# Reading the NrdI surface with a nanobody

Let's begin with a glutamate, one residue from the end of the target chain. In the starting model, the nanobody's CDR1 rests against it while CDR3 offers it hydrogen bonds. It belongs to NrdI, a flavoprotein of the class Ib ribonucleotide reductase system, here from Mycoplasmatota. Nothing is measured at the bench: all structures and effects on binding are computed.

The target: MLIVYDSLTGQTKRFASNLGFPSVHIKLYEYTHDKPILLVTRSINFGDIPQTTKTFLDQYHNLVVGVAVSGNKNWGENFGKAGEKIEALYQIPLILKFEGSGFISDRLLVKDWLIKKIGKEE

The starting nanobody: QLQLVESGGGLVQAGGSMRLSCAASRNIELFPMGWHRQAPGKQRELVAKIADGRTTYADSVKGRFTISRDNTKNTVYLQMNSLKVEDTAVYYCAALSFRSLEWYWGQGTQVTVSS

Here is the predicted structure of the unmutated complex.
């Protein structure tokens, strides 16, 4: 699995880098057909999808198995709303919303989501 | 190990129909499954996906193609109707394994749509 991250200030990069898989910046991604992608992205403009993320998903959403999205809890109901928009537009499961670079508990939720998927596969 | 074998491809006239089958070597009920295609000179693209009871289609095939699965036969199908010349491609069956964190692919089946 490859973590693809869309990061402006390094915060989503830090989240992605601590998930325990290889990670790459979204602008440096090179296509491979056998690597499933977990997308880590950010919300902009009170819940919008960044254009860099949208351009990537328009080309590669078929390989993306899930998304984690950063947001700002001060936005209230718009917190991490980009993730909901991605799920609706591309049919990609929203794993979680987090703030900044995330807590250890947020990264554990991603790992728990993967373990549950593995357990279902048995 | 998950092995996938596609069948049902061939030559078909534009406007015609064709059904592709993908036989899996084990139970596939809980695997995200999909059909992809690769036309000459193009990258492989998603055609249809089925996972967790949900289906997704490429815009170019919506309303014409239907993905389905029969878990008793470990088989995924792609029903293709109203075929167009631009549907000509090698069609690949794919499965996502979370245990191995890899996409597994069949060898492909050629679909050729003649005008």
């Amino acid at each position: 699995m490859l973590i693809v991250y869309d990061s402006l200030t390094g915060q989503t990069k830090r989240f992605a880098s601590n998930l325990g898989f290889p990670s790459v910046h979204i602008k440096l991604y090179e296509y491979t057909h056998d690597k499933p992608i977990l997308l880590v992205t950010r919300s902009i403009n009170f819940g919008d999808i960044p254009q860099t993320t949208k351009t990537f998903l328009d080309q590669y959403h078929n390989l993306v198995v899930g998304v984690a999205v950063s947001g700002n809890k001060n936005w209230g109901e718009n917190f991490g709303k980009a993730g909901e928009k991605i799920e609706a537009l591309y049919q990609i499961p929203l794993i979680l919303k987090f703030e900044g670079s995330g807590f250890i508990s947020d990264r554990l939720l991603v790992k728990d989501w993967l373990i549950k998927k593995i357990g279902k596969e048995e | 190990q998950l092995q996938l074998v596609e069948s049902g491809g061939g030559l078909v006239q534009a406007g015609g129909s064709m059904r592709l089958s993908c036989a899996a070597s084990r139970n596939i009920e809980l695997f995200p499954m999909g059909w992809h295609r690769q036309a000459p000179g193009k990258q492989r693209e998603l055609v249809a996906k089925i996972a967790d009871g949900r289906t997704t289609y490429a815009d170019s095939v919506k309303g014409r193609f239907t993905i389905s699965r029969d878990n008793t036969k470990n088989t995924v199908y792609l029903q293709m109707n109203s075929l167009k010349v631009e549907d000509t491609a090698v069609y690949y069956c794919a499965a996502l394994s979370f245990r191995s964190l890899e996409w597994y692919w069949g060898q492909g089946t050629q679909v050729t749509v003649s005008s």

Numbering is sequential along each chain. Each round mutates the running best, initially this nanobody, and only improvements carry forward.

## Round 1: p.Arg26His

We start in CDR1, where Arg26 only grazes the target's Glu121 and Glu122. With histidine, predicted binding is reduced, and no reliable pose emerges. Arginine's positive charge may matter near this acidic tail even without close contact.

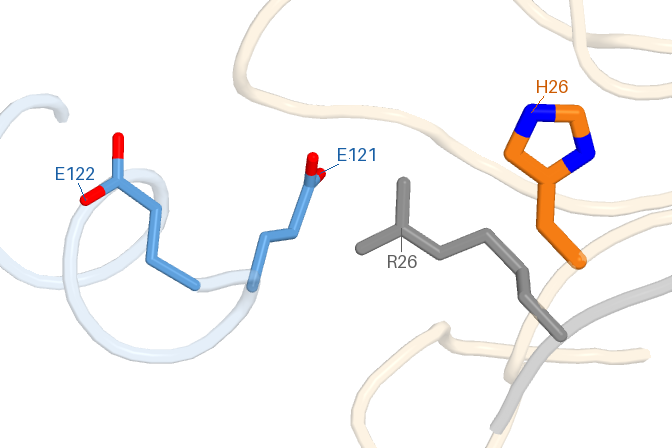
The p.Arg26His site, with the old side chain gray, the new one orange, and target Glu121 and Glu122 blue. Dashes in these pictures mark polar contacts in a single prediction; a bond that most other predictions lack is treated as absent in the text.

## Round 2: p.Phe98Arg

In CDR3, Phe98 nestles against target Val65, Trp113, Leu114, Lys117 and Ile118, and its backbone hydrogen-bonds to Glu121. Put arginine there, and predicted affinity falls. The pose becomes uncertain, probably because a charge suits this largely hydrophobic patch poorly.

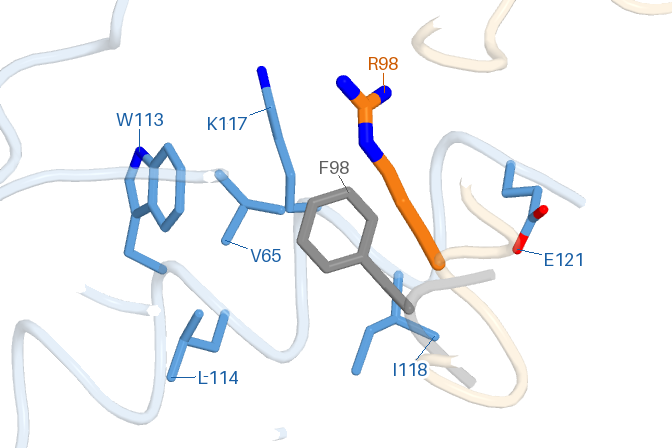
Here is p.Phe98Arg among target Val65, Trp113, Leu114, Lys117, Ile118 and Glu121.

## Round 3: p.Arg99Leu

Next door, Arg99 leans on target Ile118 and also bonds to Glu121 through its backbone. The modelled interface deteriorates with leucine, leaving no dependable pose. Leucine has the same backbone, so I suspect the loss of charge beside the acidic tail.

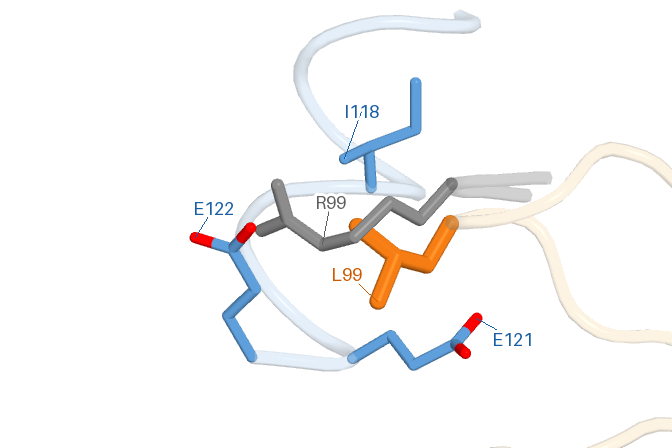
A view of p.Arg99Leu with target Ile118, Glu121 and Glu122.

## Round 4: p.Leu96Ile

Leu96, early in CDR3, lies against target Pro36 and Val65. With its isomer, predicted binding is essentially unchanged, so leucine stays. Isoleucine meets the same residues, and the binder's Trp103 picks up target Lys35. This spot seems to accept either branching pattern.

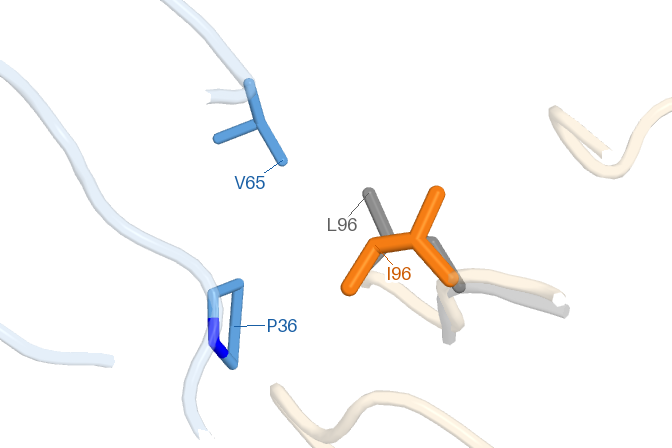
Target Pro36 and Val65 appear beside p.Leu96Ile.

## Round 5: p.Arg54Gln + p.Phe98Asp

Now a pair: Arg54 in CDR2 hydrogen-bonds to target Gln91, while Phe98 covers the hydrophobic patch. Predicted affinity falls, and the variant cannot be placed with confidence. Burying aspartate is a plausible cost, although we cannot separate the two mutations.

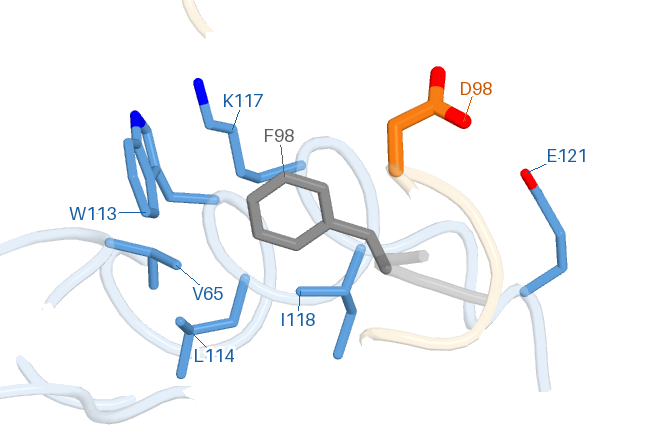
The p.Phe98Asp mutation with target Val65, Trp113, Leu114, Lys117, Ile118 and Glu121.

## Round 6: p.Phe31Arg + p.Leu96Met

Phe31 in CDR1 rests on target Glu121, and Leu96 on target Pro36 and Val65. When both change, predicted binding is reduced, with no trustworthy pose. Arginine near glutamate sounds attractive, but lost packing or methionine's flexibility could outweigh that attraction.

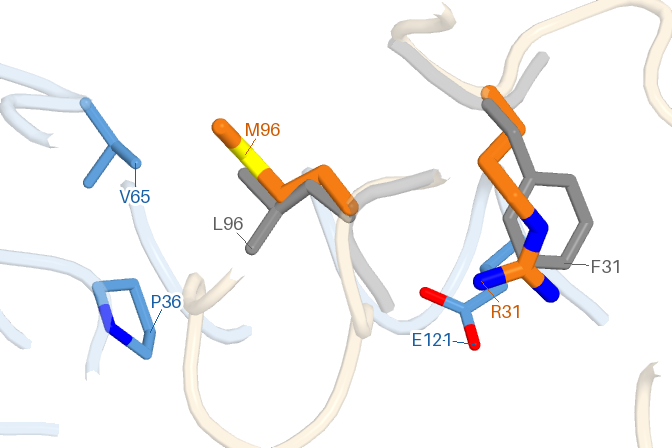
The p.Phe31Arg + p.Leu96Met variant, laid onto the earlier pose, with target Pro36, Val65 and Glu121.

## Round 7: p.Leu30Phe

Leu30, also in CDR1, touches target Lys120. With phenylalanine, the modelled interface improves, and this becomes the running best. The partner is still Lys120, while the binder's Phe98 loses touch with target Leu114. Perhaps a flat ring covers lysine's hydrocarbon stem better, though the contacts alone don't explain the gain.

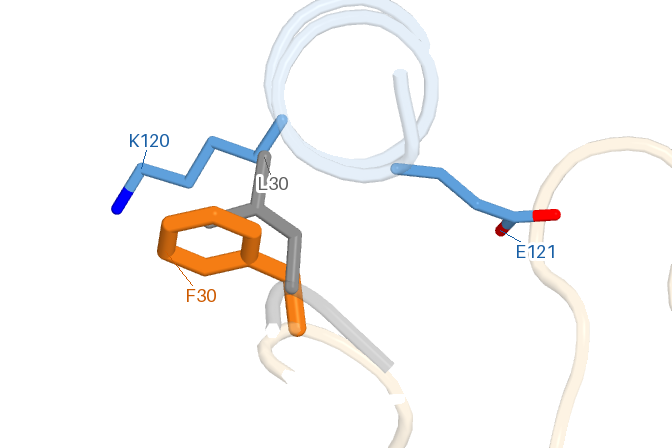
Here is p.Leu30Phe beside target Lys120 and Glu121.

## Round 8: p.Arg99Tyr

Back to Arg99, which now touches and forms a salt bridge with target Glu122, besides its contacts with Ile118 and Glu121. Predicted affinity falls sharply with tyrosine, and no convincing pose remains. Neither leucine nor an aromatic ring replaces arginine, which again suggests that its charge matters.

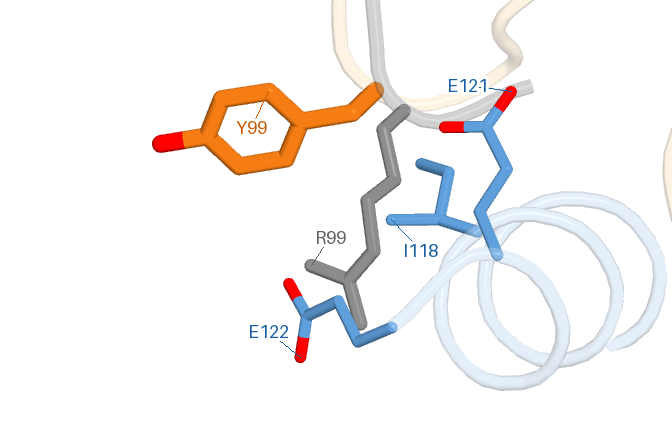
Target Ile118, Glu121 and Glu122 are drawn with p.Arg99Tyr.

## Round 9: p.Ser97Lys + p.Trp103Phe

Both positions are in CDR3. Ser97 hydrogen-bonds to target Glu121; Trp103 pairs backbone to backbone with target Asp34 and lies against Asp34, Pro36 and Leu63. The modelled interface deteriorates, and the pose is unresolved. Lysine may crowd serine's place, phenylalanine may cover too little surface, or both.

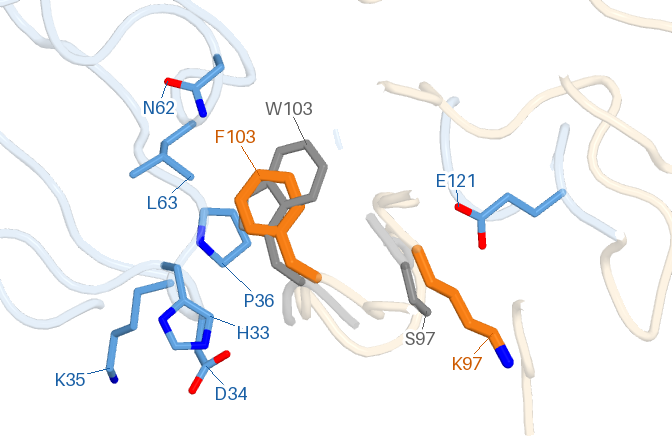
A view of p.Ser97Lys + p.Trp103Phe with target His33, Asp34, Lys35, Pro36, Asn62, Leu63 and Glu121.

## Round 10: p.Thr56Tyr

Over in CDR2, Thr56 scarcely reaches target Gln91. With tyrosine, predicted binding is greatly improved, giving a new running best.

Tyr56 spreads across target His61, Tyr90 and Gln91 and hydrogen-bonds to His61. Nearby, the binder's Lys49 bonds to the backbone of target Tyr90, and its Arg54 forms a salt bridge with target Glu87. CDR3 gives up contacts with target Phe21 and Leu63. The likely explanation is reach: the ring fills space that threonine leaves open.

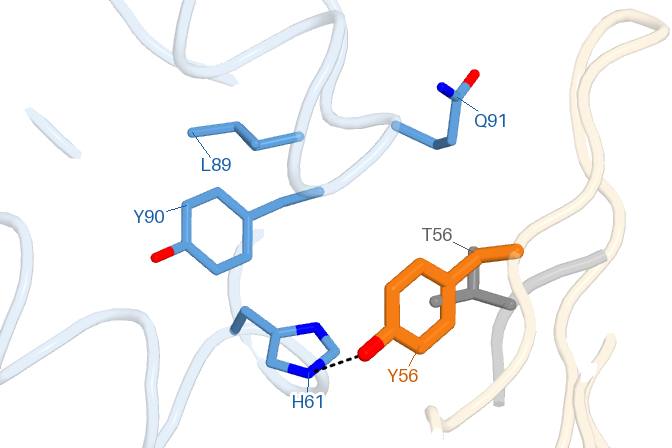
Here is p.Thr56Tyr with target His61, Leu89, Tyr90 and Gln91.

## Round 11: p.Glu102Arg

Glu102 in CDR3 has no lasting contact with the target. Reverse its charge, and predicted affinity rises, so the mutation joins the running best.

Arg102 forms a salt bridge with target Asp34. In the framework, His36 engages target Asn62 and Leu46 meets target His61, although CDR2 loses its bridge to Glu87 and its hydrogen bond to His61. Removing a negative charge near Asp34 may count as much as adding a positive one.

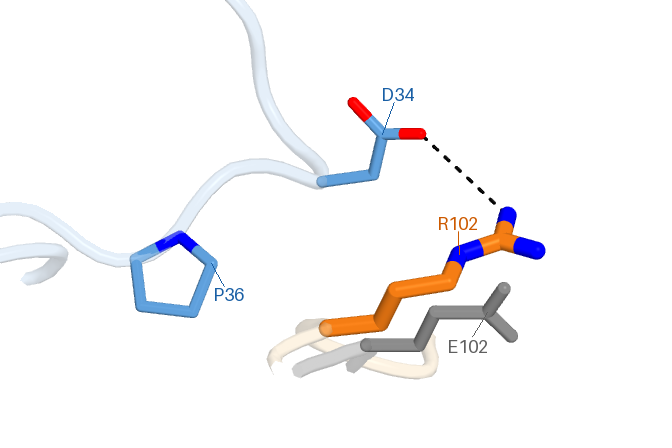
Target Asp34 and Pro36 appear beside p.Glu102Arg.

## Round 12: p.Phe31Leu + p.Met33Val

In CDR1, Phe31 rests on target Glu121, while the binder's Met33 has no consistent partner across the interface. The modelled interface improves, and both mutations carry forward.

Leu31 still meets Glu121, and Val33 stays off the target. The binder's Arg26 and Arg54 gain salt bridges to target Glu121 and Glu87, respectively, while the hydrogen bond to target Asn62 and a contact with Leu114 disappear. The loop may settle differently, but neither mutation can take the credit alone.

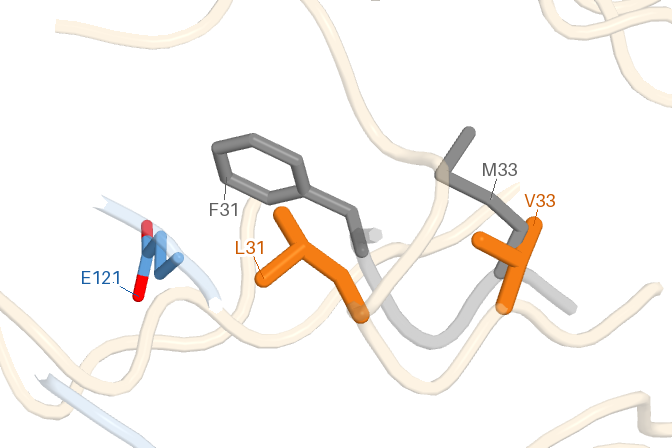
A view of p.Phe31Leu + p.Met33Val with target Glu121.

## Round 13: p.Tyr56His + p.Trp103Gln

Tyr56 covers target His61, Tyr90 and Gln91. Trp103 now covers target Asp34, Pro36, Leu63 and Val65, bonding to the backbones of Asp34 and Leu63. With both replaced, predicted binding is greatly reduced.

His56 touches and hydrogen-bonds to target His61 and Gln91 but misses Tyr90, and the binder's Lys49 shifts from Gln91 to His61. Gln103 keeps only the contacts with target Asp34. The new polar bonds apparently cannot repay the lost aromatic surface, though each position's share is unknown.

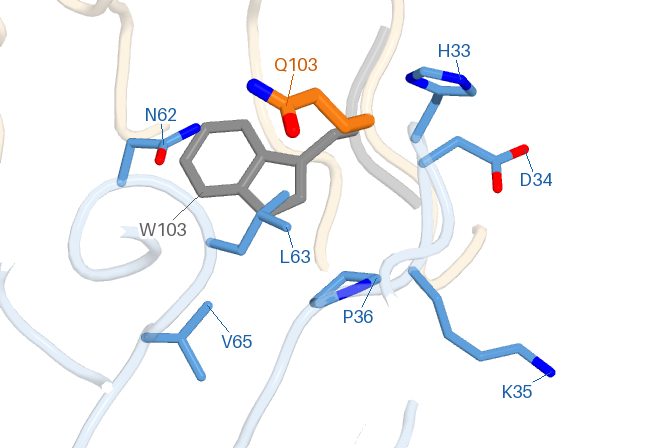
The p.Trp103Gln mutation with target His33, Asp34, Lys35, Pro36, Asn62, Leu63 and Val65.

## Round 14: p.Arg54Gln + p.Phe98Glu

Arg54 pairs with target Glu87, and Phe98 sits against target Trp113, Lys117 and Ile118, its backbone bonded to Glu121. The modelled interface deteriorates severely, with no credible pose. A lost salt bridge and a carboxylate in the hydrophobic patch could both contribute.

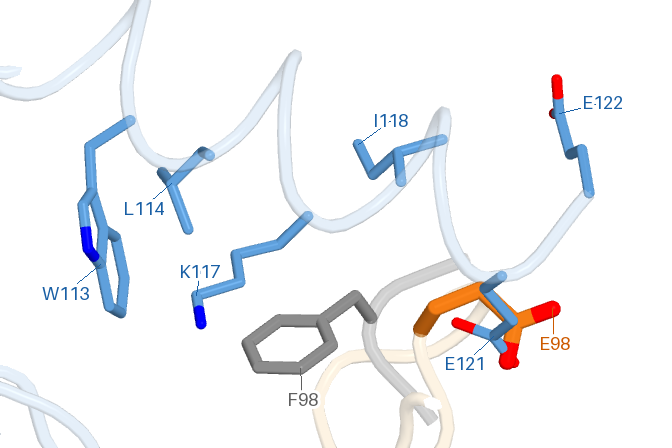
Laid onto the earlier pose, p.Phe98Glu appears with target Trp113, Leu114, Lys117, Ile118, Glu121 and Glu122.

## Round 15: p.Phe98Tyr + p.Arg102Trp

Take Phe98 on that same patch, together with Arg102, which bridges to target Asp34. Predicted binding is about unchanged, and the running best stands.

Tyr98 keeps the backbone bond and trades target Trp113 for Leu114. Trp102 lies against Asp34 without a salt bridge. Position 98 seems to tolerate another ring, and 102 may not require a charge, though opposing effects could be cancelling.

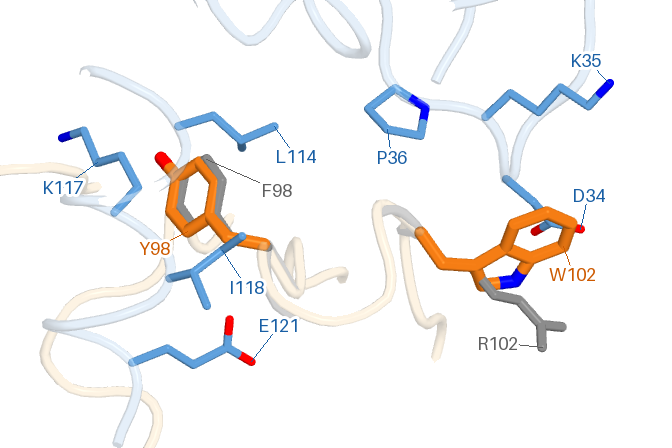
Here is p.Phe98Tyr + p.Arg102Trp with target Asp34, Lys35, Pro36, Leu114, Lys117, Ile118 and Glu121.

## Round 16: p.Leu101Met

Leu101 in CDR3 touches target Met1 and Phe21. Predicted affinity holds roughly level with methionine, so leucine remains. Met101 keeps target Met1 and exchanges Phe21 for Leu114, apparently an even hydrophobic trade.

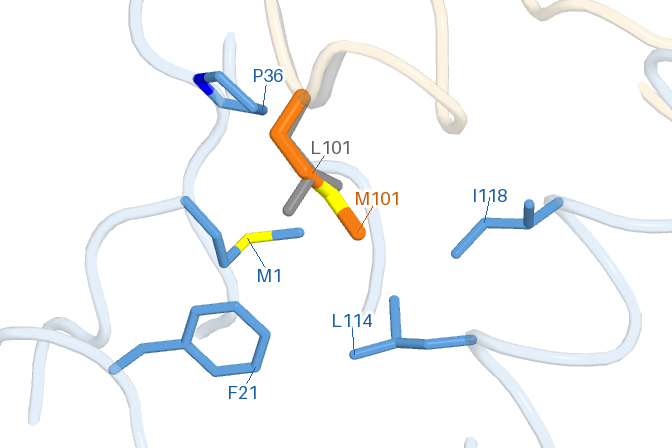
Target Met1, Phe21, Pro36, Leu114 and Ile118 are drawn with p.Leu101Met.

## Together: p.Leu30Phe + p.Phe31Leu + p.Met33Val + p.Thr56Tyr + p.Glu102Arg

The overall best is the round 12 design. Its interface is modelled with confidence, and its predicted binding is greatly improved over the start.

Its sequence: QLQLVESGGGLVQAGGSMRLSCAASRNIEFLPVGWHRQAPGKQRELVAKIADGRTYYADSVKGRFTISRDNTKNTVYLQMNSLKVEDTAVYYCAALSFRSLRWYWGQGTQVTVSS

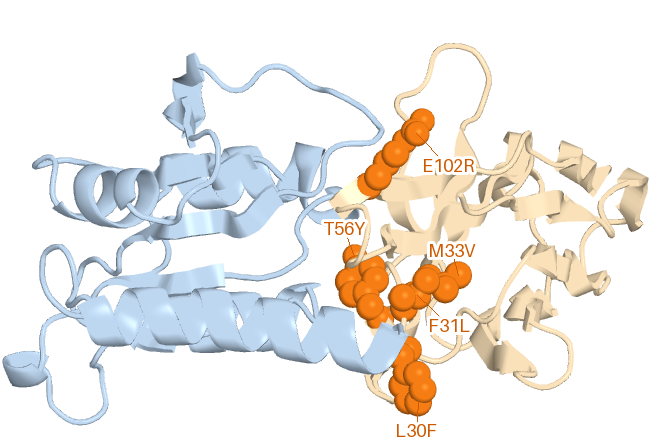
The whole final complex, target pale blue and binder pale orange, with side chains that differ from the start as orange spheres.

So what does NrdI want from a binder? The predictions favor aromatic side chains on three patches: tyrosine at binder position 56 against target His61, Tyr90 and Gln91; phenylalanine, or possibly tyrosine, at 98 against the target helix bearing Trp113 and Ile118; and tryptophan at 103 over target Pro36 and Leu63, though that evidence comes from paired mutations. Aliphatic side chains suit binder positions 96 and 101. CDR1 does best with Phe30, plus Leu31 and Val33 together.

Around this packing, the predictions favor arginine at binder positions 26 and 99 near the target's acidic tail, and arginine over glutamate at 102 beside target Asp34. The binder's Arg54 and Ser97 also look worth keeping, although neither is changed alone. They argue against charging position 98, removing positive charge near the tail, or shrinking the rings at 56 and 103.